# An antibody Fv against a Thalassomonas type III secretion system chaperone

## The starting design

The starting design was an antibody Fv modelled against a type III secretion system chaperone from Thalassomonas. All structures were predicted, and all binding outcomes were computed from them rather than measured.

Target sequence: MMLTSSLNDLLATLCQRQGWQPITADERGYFKLRLDNIALTLFTQGDLLLMDSPVLELSKDVQQRWYQQNKVLQLMSVNPDLAQFSTYYCEQQEQLCLYNTLPSELLDIRDFEASLASFVDGIEWINNQLLN

Starting design: VH: QVQLQETGGGLVQPGGSMKISCVTSGFTYNDPERSWVRQSPGKGLEWVAEILYGVIEATTYYAPSVKGRFTVSRDDSQNMVYLQMNNLRAEDTGIYYCAQLKQSGIKTDYWGQGTTVTVSS VL: DIVLTQTPLTLPVSPGQRATISCRASQSLLLLGRDYLNWYQQKPGQPPKLLVHAASNLASGVPARFSGSGSGTDFTLTIHPVEPEDFATYYCQQTYGSPLTFGGGTKLEIK

A model of the two together, with the target as the first chain:
């Protein structure tokens, strides 16, 4: 069974509403969406739809890297709008990343758009707190 | 303080190739995006290429006018961004800026001083 | 490609006056409650400098006499009062779609 079909339909609807060229999956089943410098990767695993994005490339300086990691954890703990999101460290890319998981079979276009908006807003808020 | 510095411009004949470089320094954070923007008197500012790190891999984007001829790449161990320009045309003449473009969350941008590429017989 | 049309191409003003620069996009730049439009200033011999991002947010260190407004397809950069150091060329830029594109520029000139 193609696990990308429901995500494909949601993205097709979004693209049609926005007047965008269609977004299609690559050979790995990943859909890529670019908004400003936010590189969103969307895909499915089992019954889940995942939204995934880097938040911050970590500094090469050890003290600054520790500061960055610690501050992101603090920000996630104090903002209830981020409670549904998770972070992880991608060692290969030296990035902190943010992701969200959604049950794909219950998702309509309105829920999808709302989740996408919340995710983008969360990334922008974290970046604003870290860099300003 | 953040600095970007372009090198490698000059004169090249049509059909030729050139590689220009950008070294970055002074960042207290790393932004996943680096762009090349060029400017000529007849065209104003034109975004040329970008390398943008996603979760899995870096993704490159190109303006239609250069796609297939230009390649952007990045060497993080040396804080370098490169633009390989092949099959150059007269319309590629201009000042090439290396930039970290401001798009979200960050309250400023950073640009180099630019390097001139002249494509002429 | 998203085309950005700036008007006027040249805007003569005297210091102390108000300058109004328009940018019209060939399609809406509004997505998920945010407008993906920036404004840049460029003085001769210098790289561009960000003034406004997301249509209305001033970049760091930009004086309050600059403001951005508008949404969707129609955007405005306003300078009031115009100071002598503000005579430069101004560009709008969209970050909504690939390729990224700039407007043709508006040259603010002393009247």
């Amino acid at each position: 069974m193609m696990l990308t079909s429901s995500l494909n339909d949601l993205l097709a609807t979004l693209c049609q509403r926005q007047g965008w060229q269609p977004i299609t999956a690559d050979e790995r089943g990943y859909f890529k969406l670019r908004l400003d410098n936010i590189a969103l990767t969307l895909f499915t695993q089992g019954d889940l739809l995942l939204m995934d994005s880097p938040v911050l490339e970590l500094s090469k300086d050890v003290q600054q890297r520790w500061y960055q990691q610690n501050k992101v954890l603090q920000l996630m703990s104090v903002n209830p709008d981020l409670a549904q999101f998770s972070t992880y460290y991608c060692e290969q890319q030296e990035q902190l990343c943010l992701y969200n998981t959604l049950p794909s079979e219950l998702l309509d276009i309105r829920d999808f758009e709302a989740s996408l908006a919340s995710f983008v807003d969360g990334i922008e808020w974290i970046n604003n707190q870290l860099l300003n | 303080q953040v600095q970007l510095q372009e090198t490698g411009g000059g004169l090249v004949q049509p059909g030729g190739s050139m590689k220009i470089s950008c070294v970055t320094s002074g960042f207290t954070y790393n932004d996943p995006e680096r762009s090349w923007v060029r400017q000529s008197p007849g065209k104003g500012l034109e975004w040329v290429a970008e390398i943008l790190y996603g979760v899995i891999e870096a993704t490159t984007y190109y303006a239609p006018s250069v796609k297939g001829r230009f390649t952007v790449s990045r060497d993080d161990s040396q804080n370098m961004v490169y633009l390989q320009m092949n099959n150059l045309r007269a319309e590629d003449t201009g000042i090439y800026y290396c930039a970290q473009l401001k798009q979200s969350g960050i309250k400023t941008d950073y640009w180099g001083q630019g390097t001139t590429v002249t494509v002429s017989s | 490609d998203i085309v950005l049309t700036q008007t006027p191409l040249t805007l003569p003003v005297s210091p102390g006056q108000r300058a109004t620069i328009s940018c019209r996009a060939s399609q809406s730049l509004l997505l998920l409650g945010r407008d993906y439009l920036n404004w840049y200033q460029q003085k001769p011999g210098q790289p561009p400098k960000l003034l406004v991002h997301a249509a209305s947010n001033l970049a760091s260190g930009v004086p309050a006499r600059f403001s951005g407004s508008g949404s969707g397809t129609d955007f405005t950069l306003t300078i009031h009062p115009v100071e002598p150091e503000d005579f430069a060329t101004y560009y709008c830029q969209q970050t909504y779609g690939s390729p990224l594109t700039f407007g043709g520029g508006t040259k603010l000139e002393i009247k």

Numbering runs sequentially along each chain. Residues marked heavy or light belong to the antibody, and all others to the target.

The heavy chain's CDR-H2 lay across the target's strands, with heavy Leu52 against Arg34, Asn37 and Ala39, while CDR-H3 reached from Asn37 to the C-terminal helix. The light chain covered Gln18, Trp20 and Asp36, and extended to the helix carrying Leu116 and Glu124. Each variant was built on, and compared with, the best design so far, called the working design.

## The heavy-chain loops and the flanking charges

Together, heavy P32L, V55P and Q103N were predicted to enhance affinity for the target. In CDR-H1, heavy Pro32 had only grazed Asn37, whereas leucine reached Pro54, Leu56, Glu57 and Gln95. Heavy Pro55 kept the valine's seat on Asp52, Ser53 and Pro54, exchanging Cys97 for Thr41. In CDR-H3, the shorter heavy Asn103 lost the glutamine's hydrogen bond to the Asn37 backbone. The leucine's wider contact was a plausible source of the gain, although it was not isolated. All three changes entered the working design.

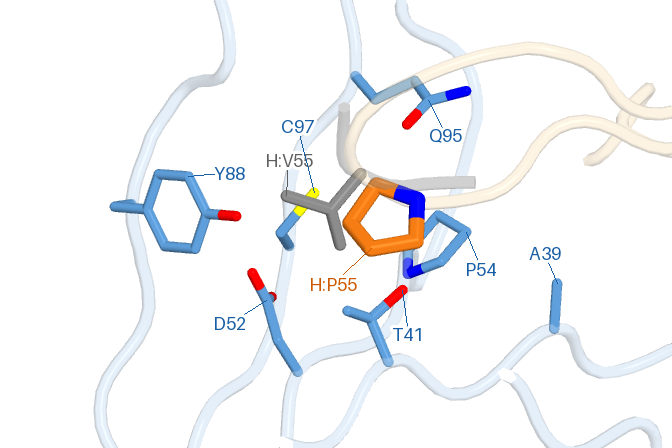
Heavy V55P near target Thr41, Asp52, Pro54 and Cys97, with the old side chain gray, the new one orange and target residues blue. These views use one predicted model apiece and draw its polar contacts as dashes; the text goes by what most predictions agree on, which may be fewer bonds.

The computed binding call for light R34K with S98D was a gain. In CDR-L1, the arginine had formed a salt bridge with Glu124, and the lysine bridged both Asp121 and Glu124. In CDR-L3, light Ser98 had lacked a steady partner, whereas aspartate paired with target Arg34. Better charge matching at either site could have been responsible, and both changes were carried forward.

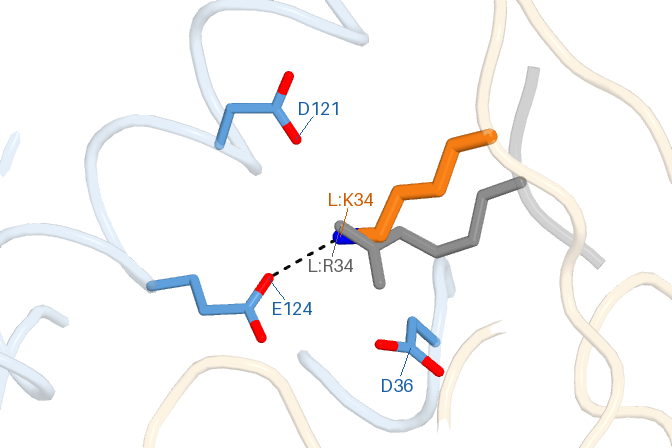
Light R34K beside target Asp121 and Glu124.

## The strand face and its margins

Upon heavy G54N, the complex was predicted to form less readily, and glycine was retained. This CDR-H2 glycine had lightly touched Ala39, Pro54, Gln93 and Gln95. Asparagine added only faint contacts with Lys32 and Thr41, while neighbouring heavy Pro55 lost Asp52. A side chain here may have disturbed the loop's close fit to the strands.

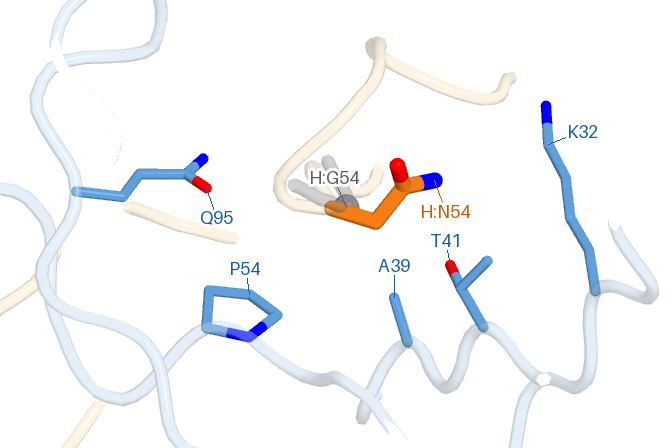
Heavy G54N among target Lys32, Ala39, Thr41, Pro54 and Gln95.

Light L100W, in CDR-L3, kept predicted binding steady and was not adopted. Tryptophan maintained the leucine's contact with target Arg34 and added Asp36. CDR-H1 hydrogen bonds to Glu57 and Asn127 disappeared, however, perhaps offsetting the larger contact surface.

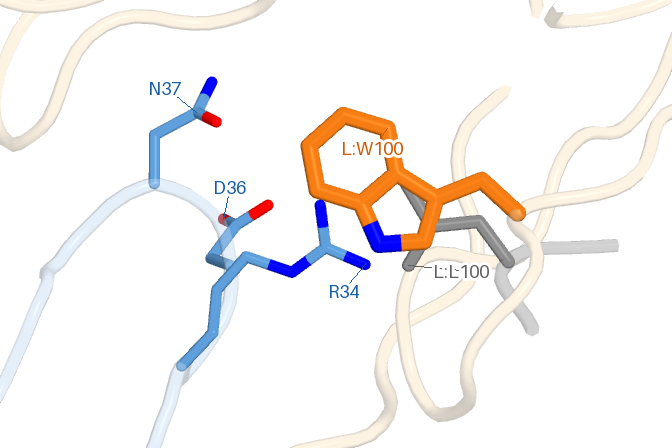
Light L100W beside target Arg34, Asp36 and Asn37.

Binding was modelled for heavy D31R with K107L, which neither helped nor hurt it. In CDR-H1, arginine replaced a like-charge approach to target Glu57 with a salt bridge. In CDR-H3, leucine gave up the lysine's hydrogen bond to the Asn128 backbone but rested against Asn127, Asn128 and Leu131. Heavy Tyr29 also lost its hold on that helix. Gains and losses may have cancelled, and neither change was kept.

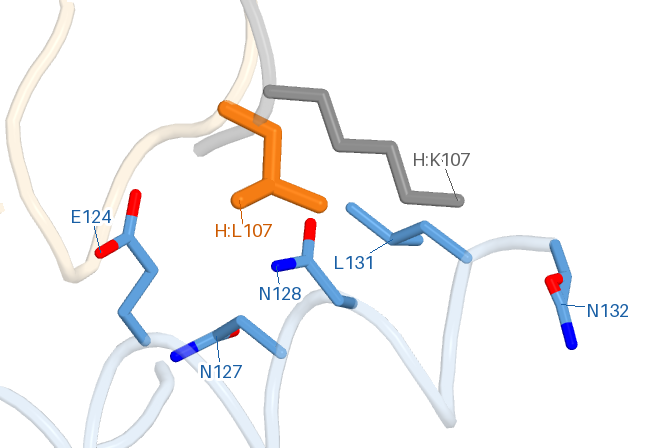
Heavy K107L beside target Asn127, Asn128 and Leu131.

## CDR-H2 and the surface around Arg34

Heavy L52M with G54T was predicted to reduce affinity and was set aside. Methionine kept the leucine's contacts with Arg34 and Ala39 but exchanged Asn37 for Ile38. Threonine, like asparagine before it, made only glancing contacts in place of the glycine. The salt bridge from heavy Lys102 to Glu124 also disappeared, and the loss could not be assigned to either change.

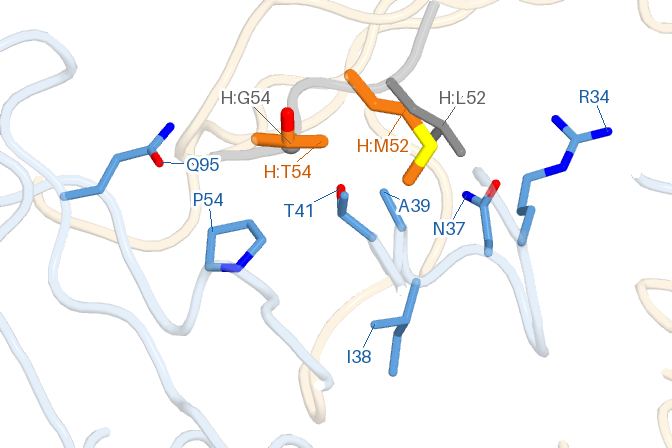
Heavy L52M and G54T against target Arg34, Asn37, Ile38, Ala39 and Pro54.

For heavy L52E with L101F, the computed call was a large loss. Glutamate formed a salt bridge with target Arg34 but lost the leucine's contact with Asn37. In CDR-H3, phenylalanine settled against Asn37, which heavy Leu101 had only brushed. Partly burying a carboxylate beside Ala39 may have cost more than the salt bridge returned, though the added ring could also have contributed. Both changes were discarded.

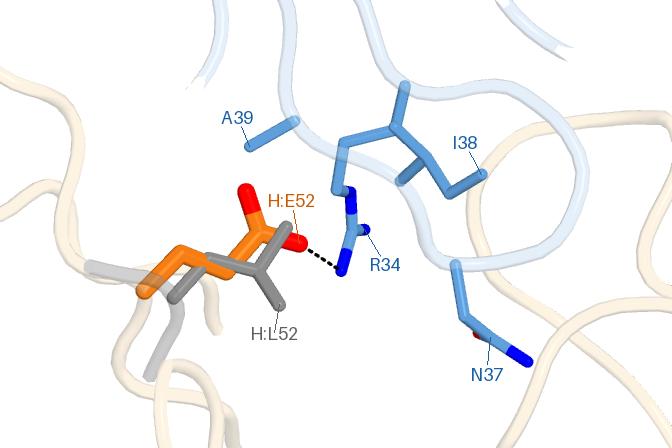
Heavy L52E near target Arg34, Asn37 and Ala39.

With heavy L52M alone, the modelled complex formed less readily, so leucine stayed. Methionine retained Arg34, Asn37 and Ala39 and added Ile38, so its own contacts did not explain the decline. CDR-H3 contacts with Glu124 and Asn128 were lost elsewhere. The compact, branched leucine perhaps fitted better than a longer, more flexible chain.

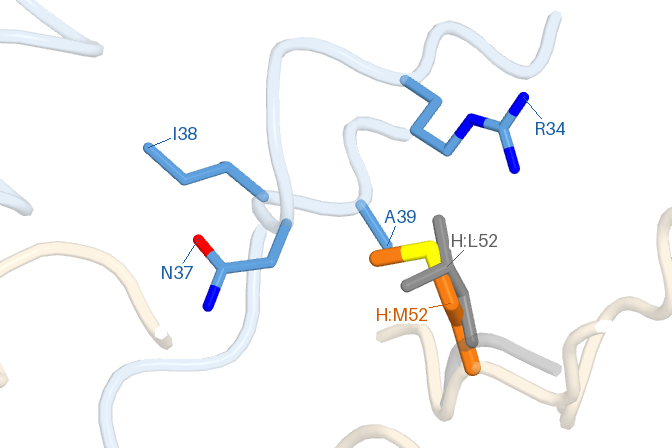
Heavy L52M against target Arg34, Asn37, Ile38 and Ala39.

Heavy L52R with light Y96L sharply lowered predicted binding, and neither was kept. Arginine hydrogen-bonded to the backbone of Asp36, Asn37 and Ile38, but it lost Ala39 and brought positive charge close to target Arg34. In CDR-L3, leucine still touched Trp20 but could not supply the tyrosine's hydrogen bond to Gln18. Repulsion, the missing bond or both could have accounted for the result.

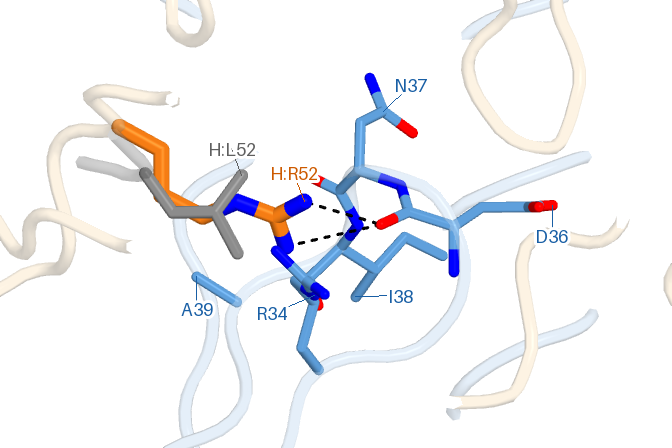
Heavy L52R near target Arg34, Asp36, Asn37 and Ile38.

## The Trp20 region and the heavy-chain contacts

Light Y96M with G97K neither helped nor hurt modelled binding, and the working design stood. Methionine lost the tyrosine's bond to Gln18 and its packing against Trp20, although its backbone hydrogen-bonded to Trp20. The glycine had merely skimmed target Arg34, whereas lysine lay against Trp20 and bonded to the Gly19 backbone, possibly compensating for the missing ring.

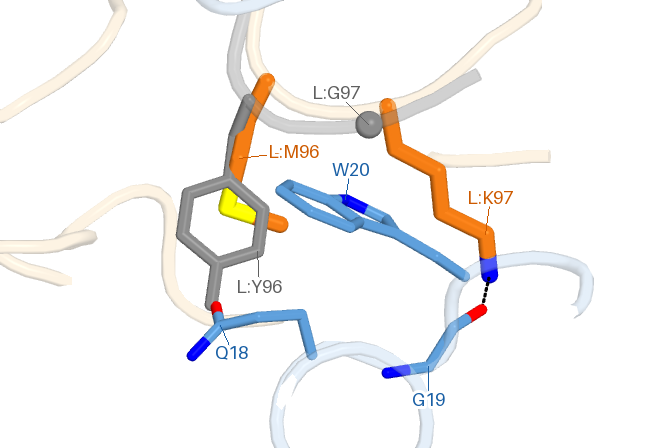
Light Y96M and G97K beside target Gln18, Gly19 and Trp20.

Heavy L52P with K107Y was predicted to reduce affinity greatly and was dropped. Proline kept only a trace of the leucine's contact with Arg34. Tyrosine scarcely reached Asn128, losing the lysine's hydrogen bond there and its contact with Leu131. The antibody shifted on the target, plausibly because two points of support had weakened together.

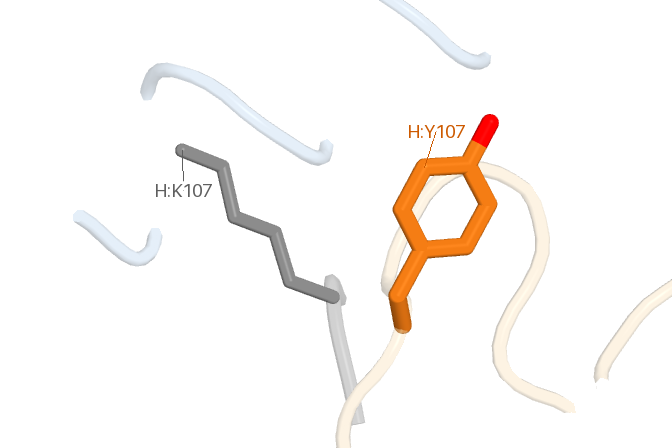
Heavy K107Y, with the old binder laid onto the new pose and no target residue close enough to be drawn.

The computed call for heavy P55V, which restored the starting residue, was no change. Valine covered Asp52, Ser53, Pro54 and Cys97 as proline had, and added Thr41. Either small nonpolar residue appeared to suit this patch, suggesting that the first variant's gain had not depended on proline. Proline nevertheless remained in the working design.

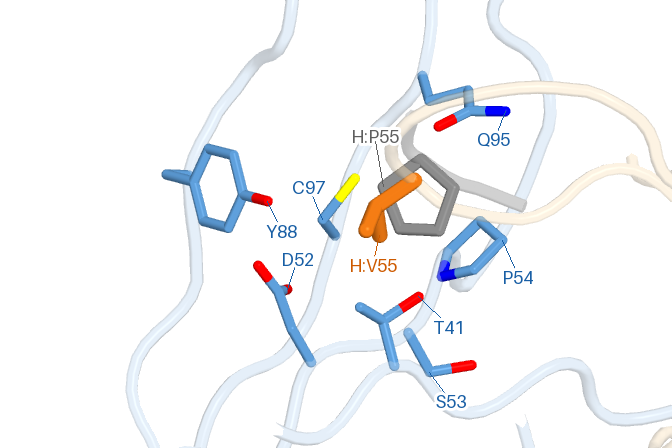
Heavy P55V against target Thr41, Asp52, Ser53, Pro54 and Cys97.

Upon light Y96H, the complex was predicted to form more readily, and the change was carried forward. Histidine preserved the tyrosine's hydrogen bond to Gln18 and its contact with Trp20, while adding packing against Gln18 and a backbone hydrogen bond to Trp20. Methionine had made that backbone bond without a net gain, so the advantage probably lay in a smaller polar ring engaging both residues.

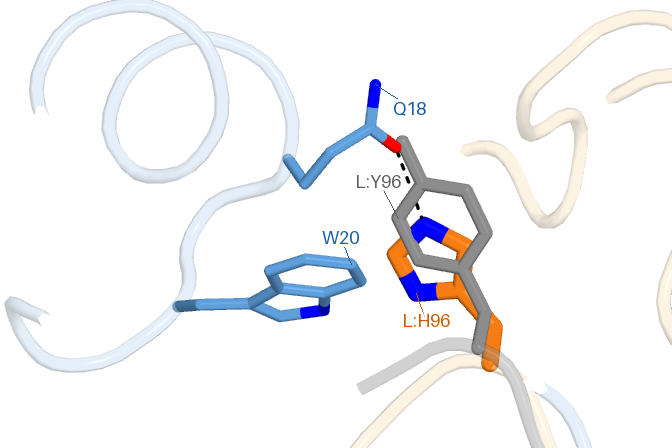
Light Y96H beside target Gln18 and Trp20.

## The loops facing the C-terminal helix

Heavy Y29R with L52G lowered predicted binding severely and was rejected. The CDR-H1 tyrosine had by then only brushed Leu130, while heavy Leu52 still sat against Arg34, Asn37 and Ala39. The variant could not be placed reliably on the target, so its new contacts were uncertain. Removing the leucine side chain was a likely cause, though the arginine's part remained unresolved.

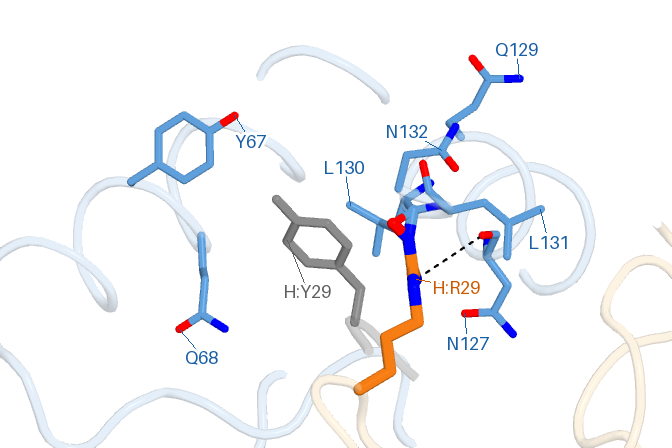
Heavy Y29R with target Asn127, Gln129, Leu130 and Leu131.

Binding was computed for heavy G105H with light L31M and H96L, a combination that hurt it and was not retained. In CDR-H3, glycine had only skirted the helix, whereas histidine reached Ile38, Val55 and Ile123 and bonded to the Pro54 backbone. In CDR-L1, methionine added Leu14 to the leucine's contacts with Gln18, Trp20 and Leu35. Light Leu96 still touched Trp20 but lost the histidine's hydrogen bonds and its packing against Gln18. That loss may have outweighed the additions, although no change was isolated.

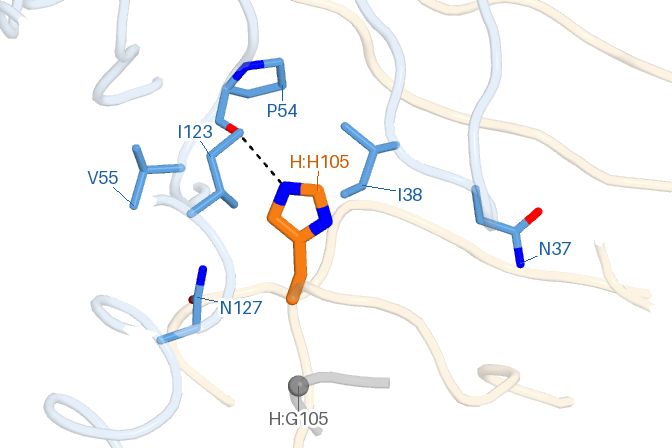
Heavy G105H near target Ile38, Pro54, Val55 and Ile123, with the old binder laid onto the new pose.

## The assembled interface

The best design overall carried heavy P32L, V55P and Q103N with light R34K, S98D and Y96H. It was predicted to bind far better than the starting design, and its interface was modelled with confidence.

Final design: VH: QVQLQETGGGLVQPGGSMKISCVTSGFTYNDLERSWVRQSPGKGLEWVAEILYGPIEATTYYAPSVKGRFTVSRDDSQNMVYLQMNNLRAEDTGIYYCAQLKNSGIKTDYWGQGTTVTVSS VL: DIVLTQTPLTLPVSPGQRATISCRASQSLLLLGKDYLNWYQQKPGQPPKLLVHAASNLASGVPARFSGSGSGTDFTLTIHPVEPEDFATYYCQQTHGDPLTFGGGTKLEIK

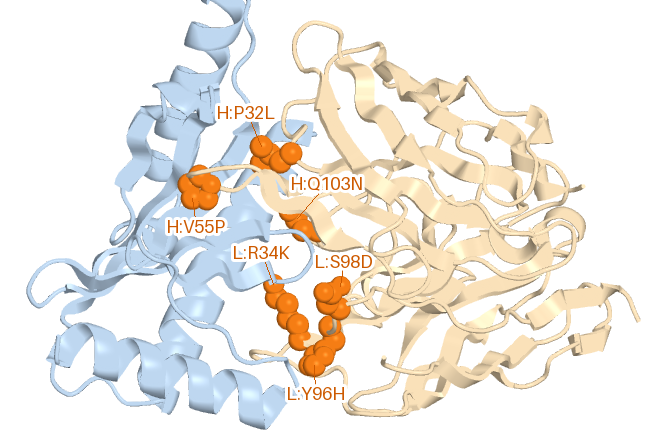
The whole final complex, with the target pale blue, the binder pale orange and side chains that differ from the start as orange spheres.

## What the target asks of a binder

On the strand face, the predictions favored leucine at heavy 52 against Arg34, Asn37 and Ala39, glycine at heavy 54, and proline or valine at heavy 55. Leucine at heavy 32 added nonpolar contact with Pro54. Acidic heavy Glu50 and light Asp98 matched target Arg34, heavy Glu57 matched Arg28 and Lys32, and light Lys34 matched Asp121 and Glu124. At Gln18 and Trp20, the predictions favored a small, hydrogen-bonding ring, histidine at light 96, supported by light Leu31. Light Leu32 covered the nonpolar Leu116 and Ala117.

The predictions argued against a side chain at heavy 54 and against replacing heavy Leu52. Even methionine fared worse there, and variants carrying a charge, proline or glycine fared far worse, though always alongside another change. Leucine at light 96 likewise appeared only in poorer variants. Extra bulk at light 100, or a new salt bridge from heavy 31 paired with leucine at heavy 107, brought no predicted benefit.